# Mutating a minibinder against Immunity protein 26

The starting design is a helical minibinder of 93 residues, set against Immunity protein 26 of a polymorphic toxin system from Pseudomonadota.

Target sequence: MAKRAKIGDVVQILTSKGIAYAQFTHKNQRFGSLLSIFEGFYATSPKDFSEVVRGRPQFQAFFPLQAALDEGLLSIVANVPVSDCNYEFPRFRTRIVAPDGQCGPWWIWDGEHEVMLDRELTASELRYSLRGIISAPLLIDRIEQGYKPETHDV

Starting design: NKKFKKAKKILKKLIKFLEDLLKDPKISEITKERIKLFIEVIKKNIDNPNIPFHKFSDKLSRYFSILFLLPDEKKEQKLSKFQKDLAKIFLKQ

In silico complex, binder last:
Amino acid sequence: MAKRAKIGDVVQILTSKGIAYAQFTHKNQRFGSLLSIFEGFYATSPKDFSEVVRGRPQFQAFFPLQAALDEGLLSIVANVPVSDCNYEFPRFRTRIVAPDGQCGPWWIWDGEHEVMLDRELTASELRYSLRGIISAPLLIDRIEQGYKPETHDV
Amino acid sequence: NKKFKKAKKILKKLIKFLEDLLKDPKISEITKERIKLFIEVIKKNIDNPNIPFHKFSDKLSRYFSILFLLPDEKKEQKLSKFQKDLAKIFLKQ
Repeated sequence: MAKRAKIGDVVQILTSKGIAYAQFTHKNQRFGSLLSIFEGFYATSPKDFSEVVRGRPQFQAFFPLQAALDEGLLSIVANVPVSDCNYEFPRFRTRIVAPDGQCGPWWIWDGEHEVMLDRELTASELRYSLRGIISAPLLIDRIEQGYKPETHDV
Repeated sequence: NKKFKKAKKILKKLIKFLEDLLKDPKISEITKERIKLFIEVIKKNIDNPNIPFHKFSDKLSRYFSILFLLPDEKKEQKLSKFQKDLAKIFLKQ
């Protein structure tokens, strides 16, 4: 069994494009562990993980981190303080998409409360990550494709 | 193959849970319509070999918003567990 993950843990993610890194930044009772995923692919381990996880992430996602560590799919390589720009619990967006493609209203969630919008998203709201727990294949696919929340049209 | 069978088992249990929620008089008609859509999405895709499961699972994630509309904490916790369990299916080699 892998040791218990802690806030600030930097997680190594092996991809077809090289090594990517994420940081475990928050917990949520309903959605679990929040990963902040950082741009860049590395051939070898960096010397300073504080630099790797500084700044705005590529995207943020809830993910079954402890289970992935226990299975050896991901590994912890460092623990560093969560940077100022990632310290506050982020906002998320979500909406229902019906089977026929019809979309419901957008909801903004701050980790505790959600608000239904009766309007379109602003540019800043488009940058909020989609709320949900993602699987390991989706995590890796999004990393490899350079996914960003603002390009997610549904 | 084993992972697909495990996913279907979880999804069938989720369908039964959602169908029981439709019988709960404490749940509003608006929420019941969302539950019906959730069941429909699951049923339409549970046997579809042409959609990768992680994309299907991501499509389902939107419907777990009903967590915030359930009448008691036990039902909320059970639905949250379904969400977490589905996300874990493809962690094993």

Binder helix 4 lies along target F31, I133, P64, A67 and A68. Helix 3 reaches from target L138 and R142 to R95 and I96, the following loop rests against target W109, and helix 2 touches target P99.

All structures and effects on binding here are computed, not measured. Each round mutates the running best, initially the starting design, and is compared with it.

## Round 1: R34H/L91Y

Binder R34 grazes target W107, while L91 sits against target P64, A67, A68 and L73. The prediction is that this pair greatly weakens binding. H34 meets target I96, and Y91 keeps the leucine's partners while adding hydrogen bonds to target E71 and A136. These added contacts do not explain the loss.

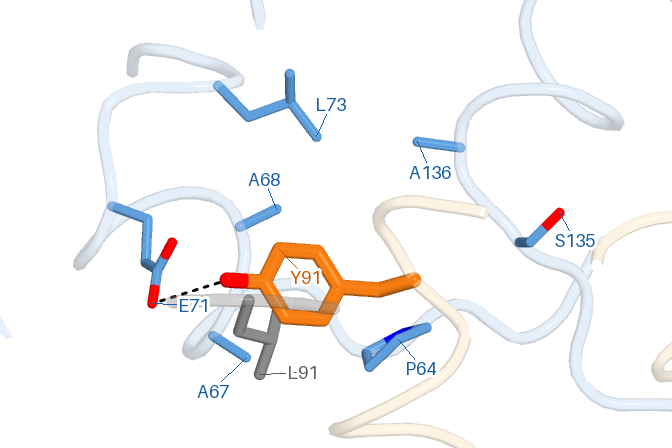
L91Y near target P64, A67, A68 and E71, with the old binder laid onto the new pose; old side chains are gray, new ones orange and target residues blue. Only one of the repeated predictions is pictured each time, with dashes for its possible hydrogen bonds; the text goes by what most predictions agree on, which may be fewer bonds.

## Round 2: R34P/R62K/S80D

Binder R34 brushes target W107, R62 hydrogen-bonds to target R95, H152 and V154, and S80 bonds to the backbone of target R30. The computed verdict on binding is much worse. The complex cannot be placed reliably, so contacts offer no explanation, although proline may disturb helix 2.

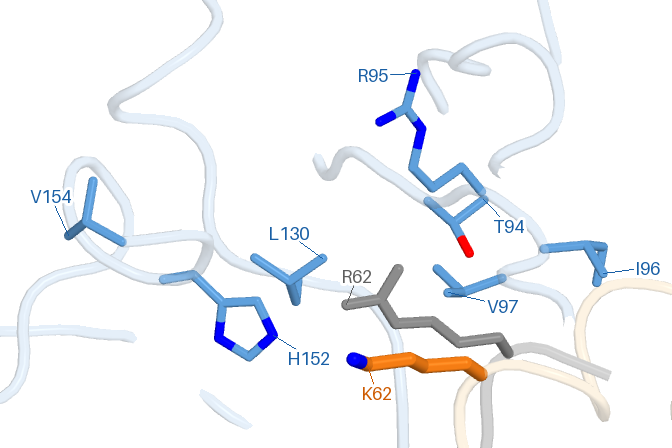
R62K with target R95, H152 and V154.

## Round 3: K88G/L91S

Binder K88 and L91 both rest on target P64 and A67, with L91 also covering A68 and L73. In summary, the pair is a large predicted setback. G88 scarcely reaches target P64, and S91 makes only a hydrogen bond to the target A136 backbone. Shrinking both side chains probably uncovers this nonpolar patch.

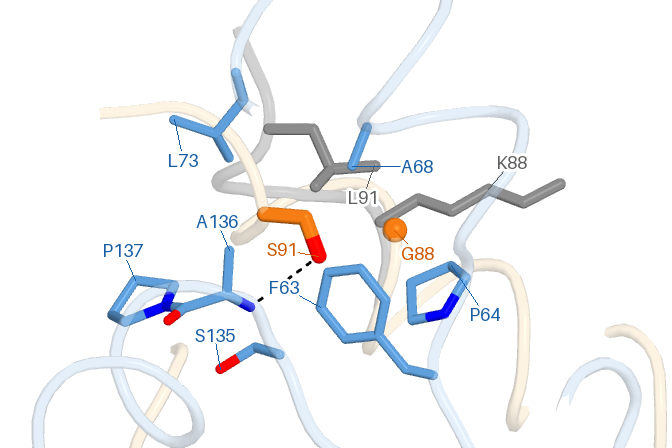
L91S and K88G with target P64, A68, L73 and A136.

## Round 4: R62A/E76Q/L91V

Binder R62 makes its hydrogen bonds close to the like charge of target R95, E76 forms a salt bridge with target R30, and L91 covers the patch around target A68. With these mutations, the target is expected to be held more tightly, and all three are carried forward. A62 touches target I96, Q76 hydrogen-bonds to R30, and V91 retains A67, A68 and L73. Relief of charge repulsion may contribute, but no mutation is tested alone.

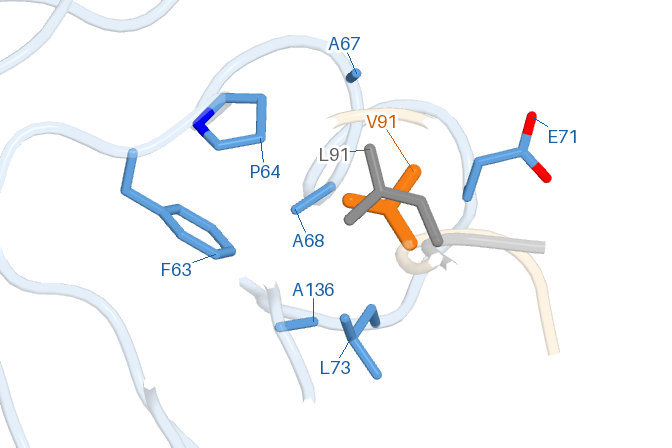
L91V with target A67, A68 and L73.

## Round 5: I66A/V91M

Binder I66 has no consistent target partner, and V91 contacts target A67, A68 and L73. The pair is predicted to weaken binding sharply. A66 grazes target I96 and R131, while M91 trades target A67 for P64. A long, flexible methionine may fit this patch less well than a branched side chain.

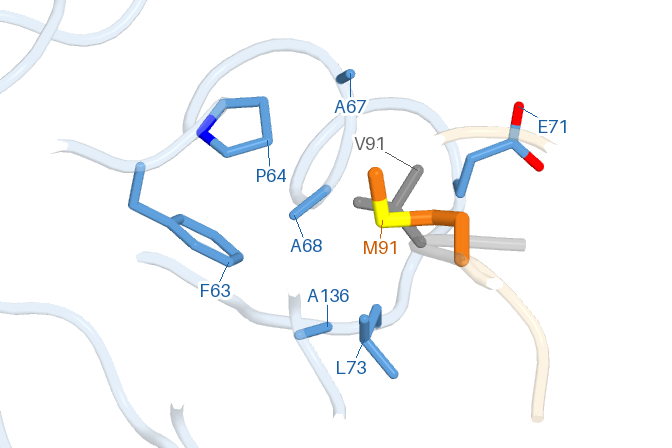
V91M with target P64, A67, A68 and L73.

## Round 6: D58E/A87M

Binder D58 leans on target L138 and pairs with R142, while A87 faces target P64 and I133. Modelled binding comes out much worse. E58 preserves both interactions, and M87 additionally reaches target I134. Binder Q83 loses its hydrogen bond to target I133, suggesting that the added bulk disturbs the seating of helix 4.

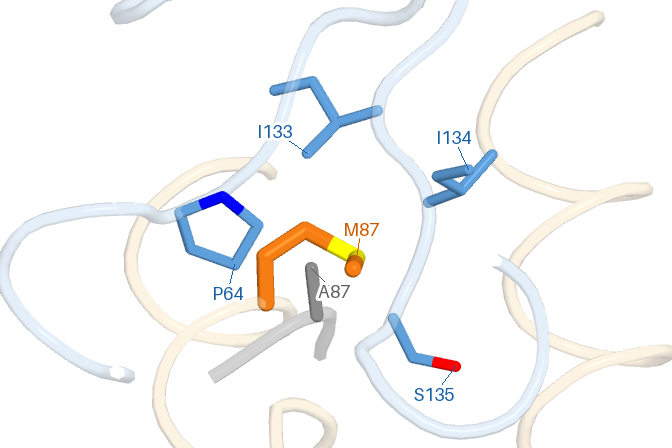
A87M with target P64, I133 and I134.

## Round 7: R34K/F68Y/V91M

Binder R34 now touches target I96, F68 lies against target F31, W109 and R131, and V91 covers target A67, A68 and L73. The set amounts to a predicted setback. K34 keeps its contact and Y68 gains a hydrogen bond to target W109, but M91 exchanges target A67 and L73 for F63 and P64. Methionine is again a plausible cause.

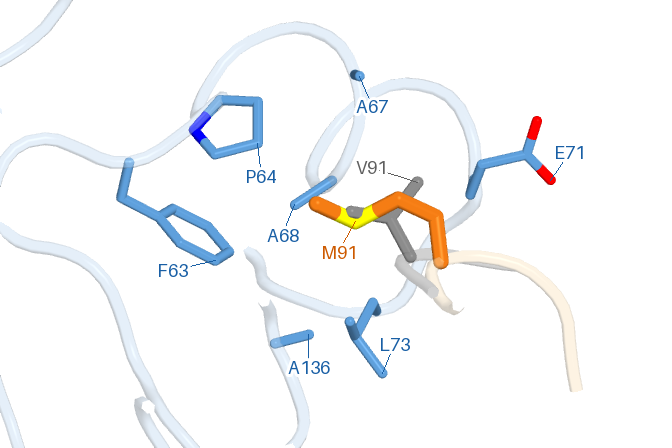
V91M with target F63, P64, A68 and L73.

## Round 8: A62L/F68Y/K84M

Binder A62 touches target I96, and F68 meets target F31, W109 and R131. Binder K84 lies on target F31 and I133 and hydrogen-bonds to the Q29 backbone. Adopting the set should, by prediction, tighten the hold on the target, and it becomes the running best. L62 reaches target V97, Y68 hydrogen-bonds to W109, and M84 rests on P64 and I133. Better nonpolar packing and the new bond may both help, though round 7 shows that Y68 does not guarantee a gain.

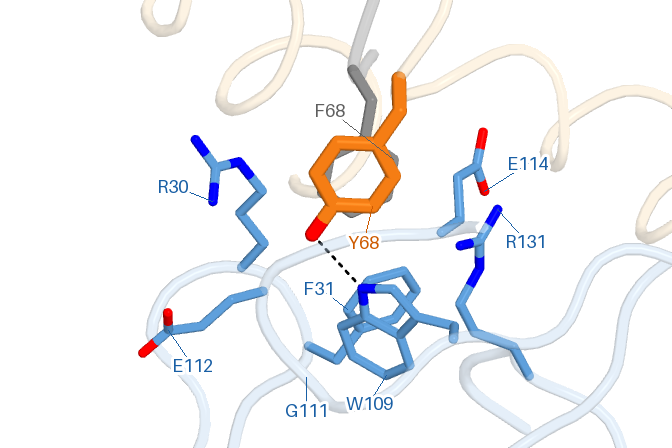
F68Y with target R30, W109, E114 and R131.

## Round 9: Y68L/E73K/K88E

Binder Y68 sits among target R30, E114 and R131 and bonds to W109. Binder E73 pairs with target R30, and K88 touches target P64 and A67. The calculation indicates far weaker binding. L68 turns toward target T94, I96 and W107, K73 has no stable partner, and E88 keeps the lysine's contacts. Losing both the hydrogen bond and the salt bridge is a likely reason.

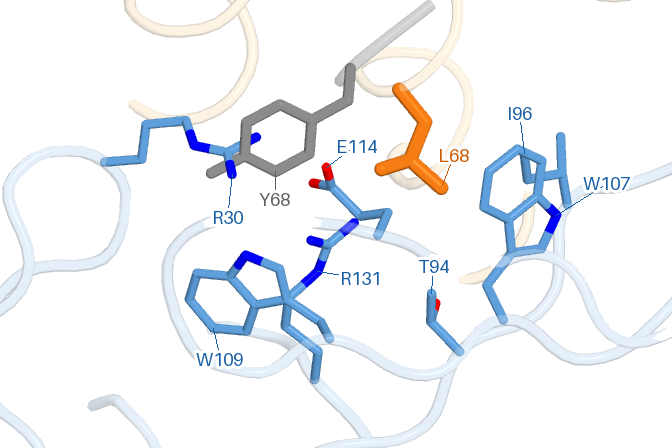
Y68L with target I96, W107, W109 and E114.

## Round 10: L67I/Q77R/F90Y

Binder L67 contacts target F31, Q77 skims target Q29 and R30, and F90 rests on target P137. The predicted verdict is markedly worse binding. The binder adopts a different pose, with I67 on target I133, R77 paired with target D70, and Y90 lacking a regular partner. The new salt bridge apparently cannot compensate for the original arrangement.

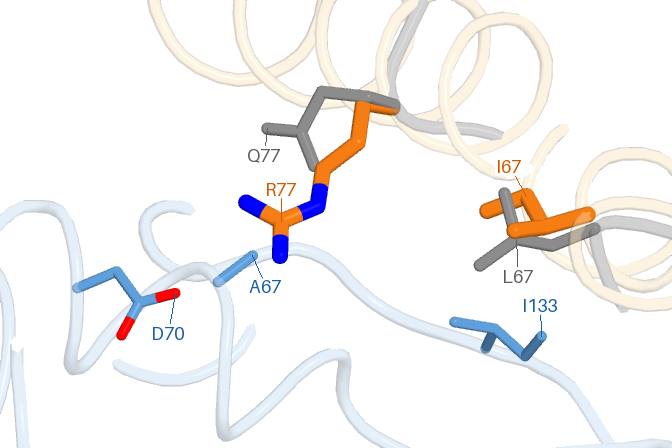
Q77R and L67I with target A67, D70 and I133, the old binder laid onto the new pose.

## Round 11: R34N/L62P/L69D

Binder R34 touches target I96 and bonds to the V97 backbone, L62 contacts target V97, and L69 contacts target I96. Overall, the predicted change is neutral, and the running best stands. N34 and P62 both meet target I96, while D69 approaches the like charge of target E114. Binder Y63 regains a hydrogen bond to target V97, perhaps offsetting the losses.

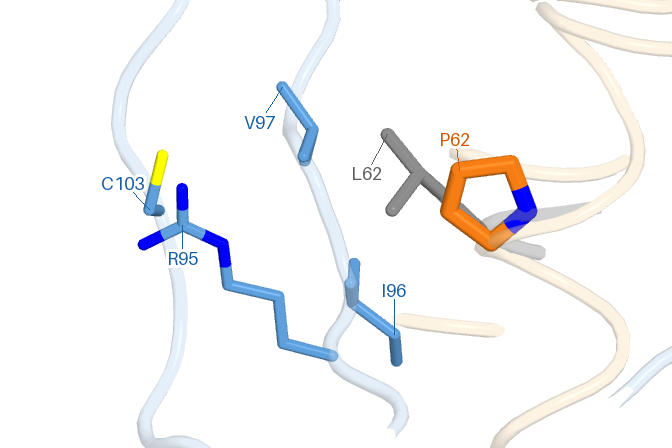
L62P with target R95, I96 and V97.

## Round 12: I30F/E33V/R34L

Binder I30 and E33 only skirt target P99, while R34 engages target I96 and V97. With these mutations, the modelled hold on the target is weaker. F30 and V33 find no lasting partners, and L34 keeps I96 without the hydrogen bond. The added hydrophobic surface seems to go mostly unused.

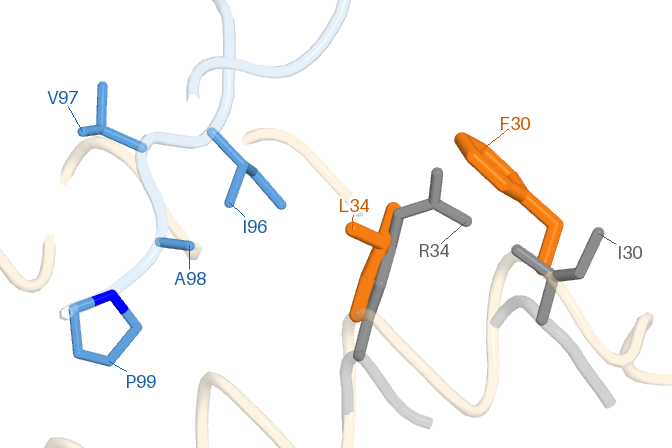
R34L and I30F with target I96, V97 and P99.

## Round 13: H54D/Y63F/Y68F

Binder H54 touches target P137, Y63 touches target V97, and Y68 hydrogen-bonds to target W109. The set is expected to weaken binding substantially. D54 and F63 keep their partners, but F68 loses the bond and moves toward target T94, I96 and W107, as leucine did. The hydroxyl may orient the ring, and D54 may also sit poorly near acidic target D141.

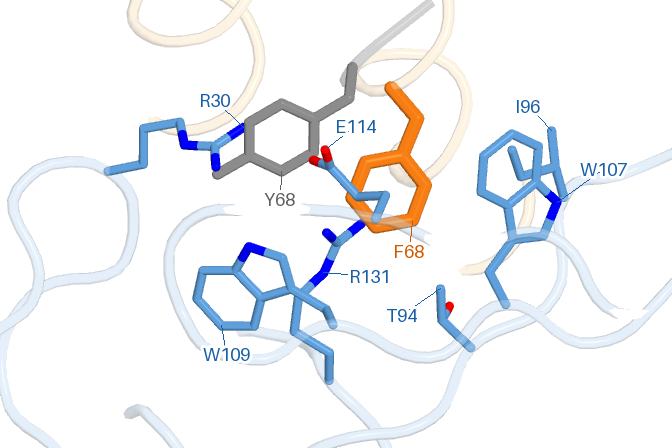
Y68F with target I96, W107, W109 and R131.

## Round 14: L37N/S80W/F90Y

Binder L37 rests on target P99, S80 lies against target R30 and bonds to its backbone, and F90 covers target P137. Computed binding is much worse. No dependable pose emerges, so the cause is uncertain. Tryptophan may be too large for the serine's place, and F90Y also accompanied the changed pose in round 10.

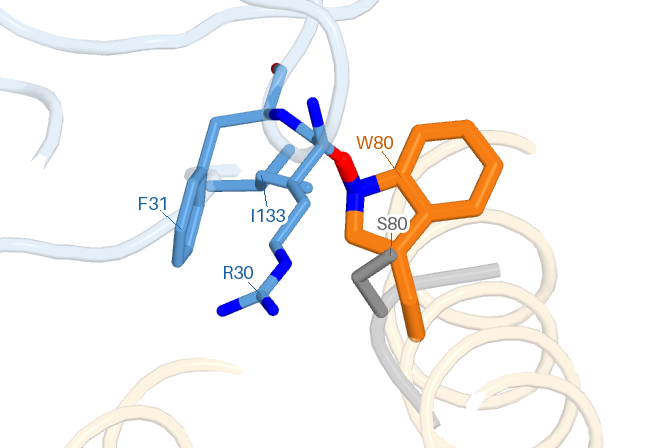
S80W with target R30, F31 and I133.

## Round 15: D58E/L69N

Binder D58 contacts target L138 and R142, and L69 touches target I96. The pair is a predicted improvement and is carried forward. E58 keeps the salt bridge, while N69 has no persistent target contact. The pose shifts, bringing binder E40 and V41 onto target P99 and binder F53 onto target P137, which may explain the gain. Since D58E is acceptable here, A87M becomes the likelier cause of the loss in round 6.

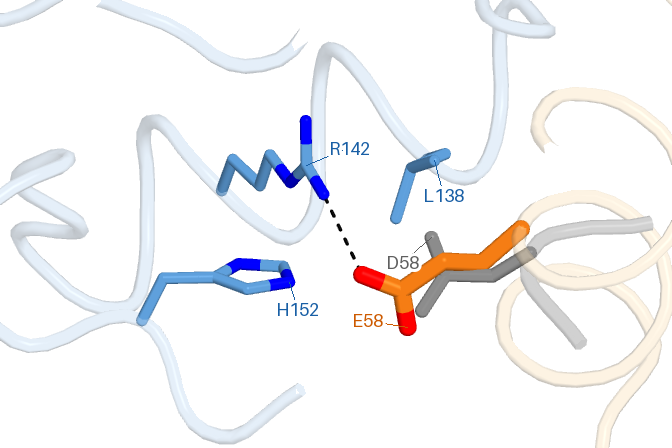
D58E with target L138, R142 and H152.

## Round 16: V41L/E58N/Q76D

Binder V41 touches target P99, E58 engages target L138 and R142, and Q76 lies against target R30. Were these mutations adopted, the predicted hold would be far weaker. D76 gains a salt bridge to R30, but L41 leaves P99 and N58 hardly reaches its partners. Binder H54 also loses target L138 and D141, suggesting that the acid at position 58 helps secure this end of helix 3.

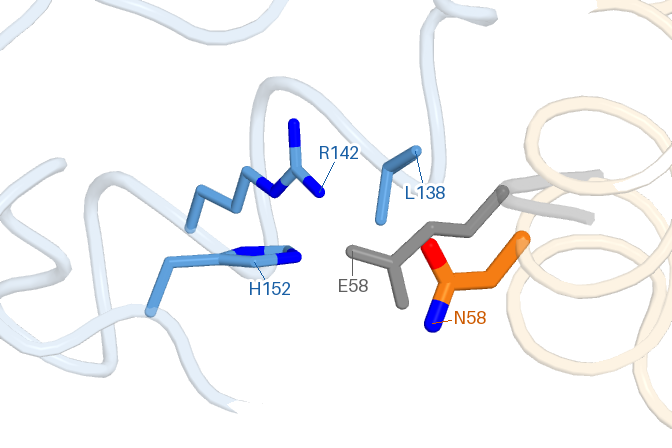
E58N with target L138, R142 and H152.

## Round 17: L62F/K92F

Binder L62 contacts target V97, and K92 lies against target E71. The prediction is a large loss of binding. The pose is too uncertain to assign contacts. A rigid ring may crowd position 62, and F92 removes a positive charge beside a target acid.

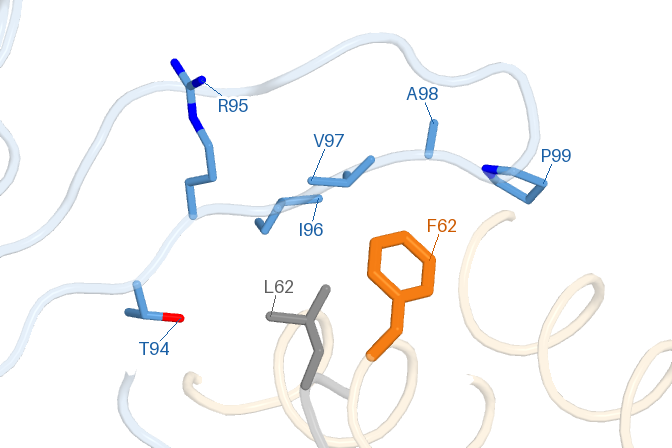
L62F with target R95, I96 and V97.

## Round 18: H54V/I66A/V91L

Binder H54 covers target P137 and L138 and hydrogen-bonds to D141. Binder I66 touches target I96, and V91 meets target A67, A68, E71 and L73. Predicted binding holds about steady, and the running best is retained. V54 keeps the packing without the bond, A66 still reaches I96, and L91 keeps all but L73. Preserved nonpolar contact probably suffices, and the tolerance of I66A points toward V91M as the problem in round 5.

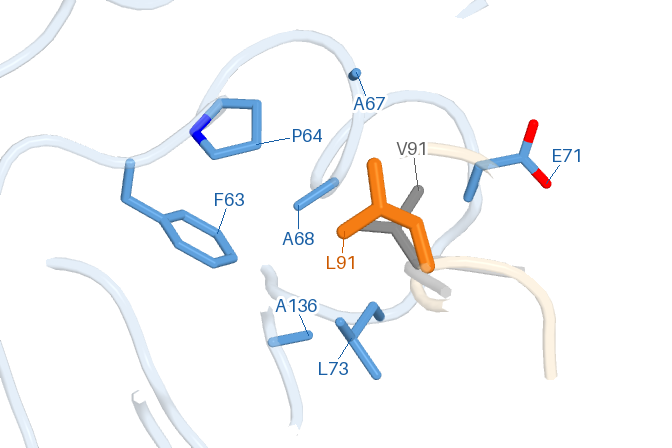
V91L with target A67, A68, E71 and L73.

## The final design

The best design overall comes from round 15 and carries D58E/R62L/F68Y/L69N/E76Q/K84M/L91V relative to the start. Its interface is modelled with confidence, and its predicted binding is far better than the starting design's.

Final design: NKKFKKAKKILKKLIKFLEDLLKDPKISEITKERIKLFIEVIKKNIDNPNIPFHKFSEKLSLYFSILYNLPDEKKQQKLSKFQMDLAKIFVKQ

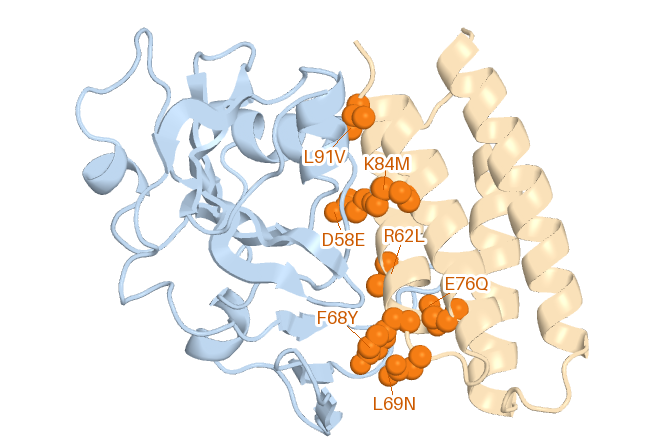
The final complex, with the target pale blue, the binder pale orange and side chains that differ from the start as orange spheres.

## What the predictions favor

Because mutations were always combined, these preferences are inferences. On helix 4, the predictions favor valine or leucine at binder position 91, facing target A67 and A68. They also favor alanine at 87 and methionine at 84, against target P64, and phenylalanine at 90, on target P137.

Helix 3 does best with an acid at binder position 58, paired with target R142, and a nonpolar, nonaromatic residue at 62, near target I96 and V97. In the loop, tyrosine at binder position 68 supplies a hydrogen bond to target W109, and the nearby E73 pairs with target R30.

The predictions discourage methionine, tyrosine or serine at binder position 91, bulk at 80 or 87, tyrosine at 90, and loss of the charge at 58 or the hydroxyl at 68. Hydrophobic residues on helix 2 that do not reach the target bring no computed benefit, and a new contact is a poor guide when it displaces existing ones.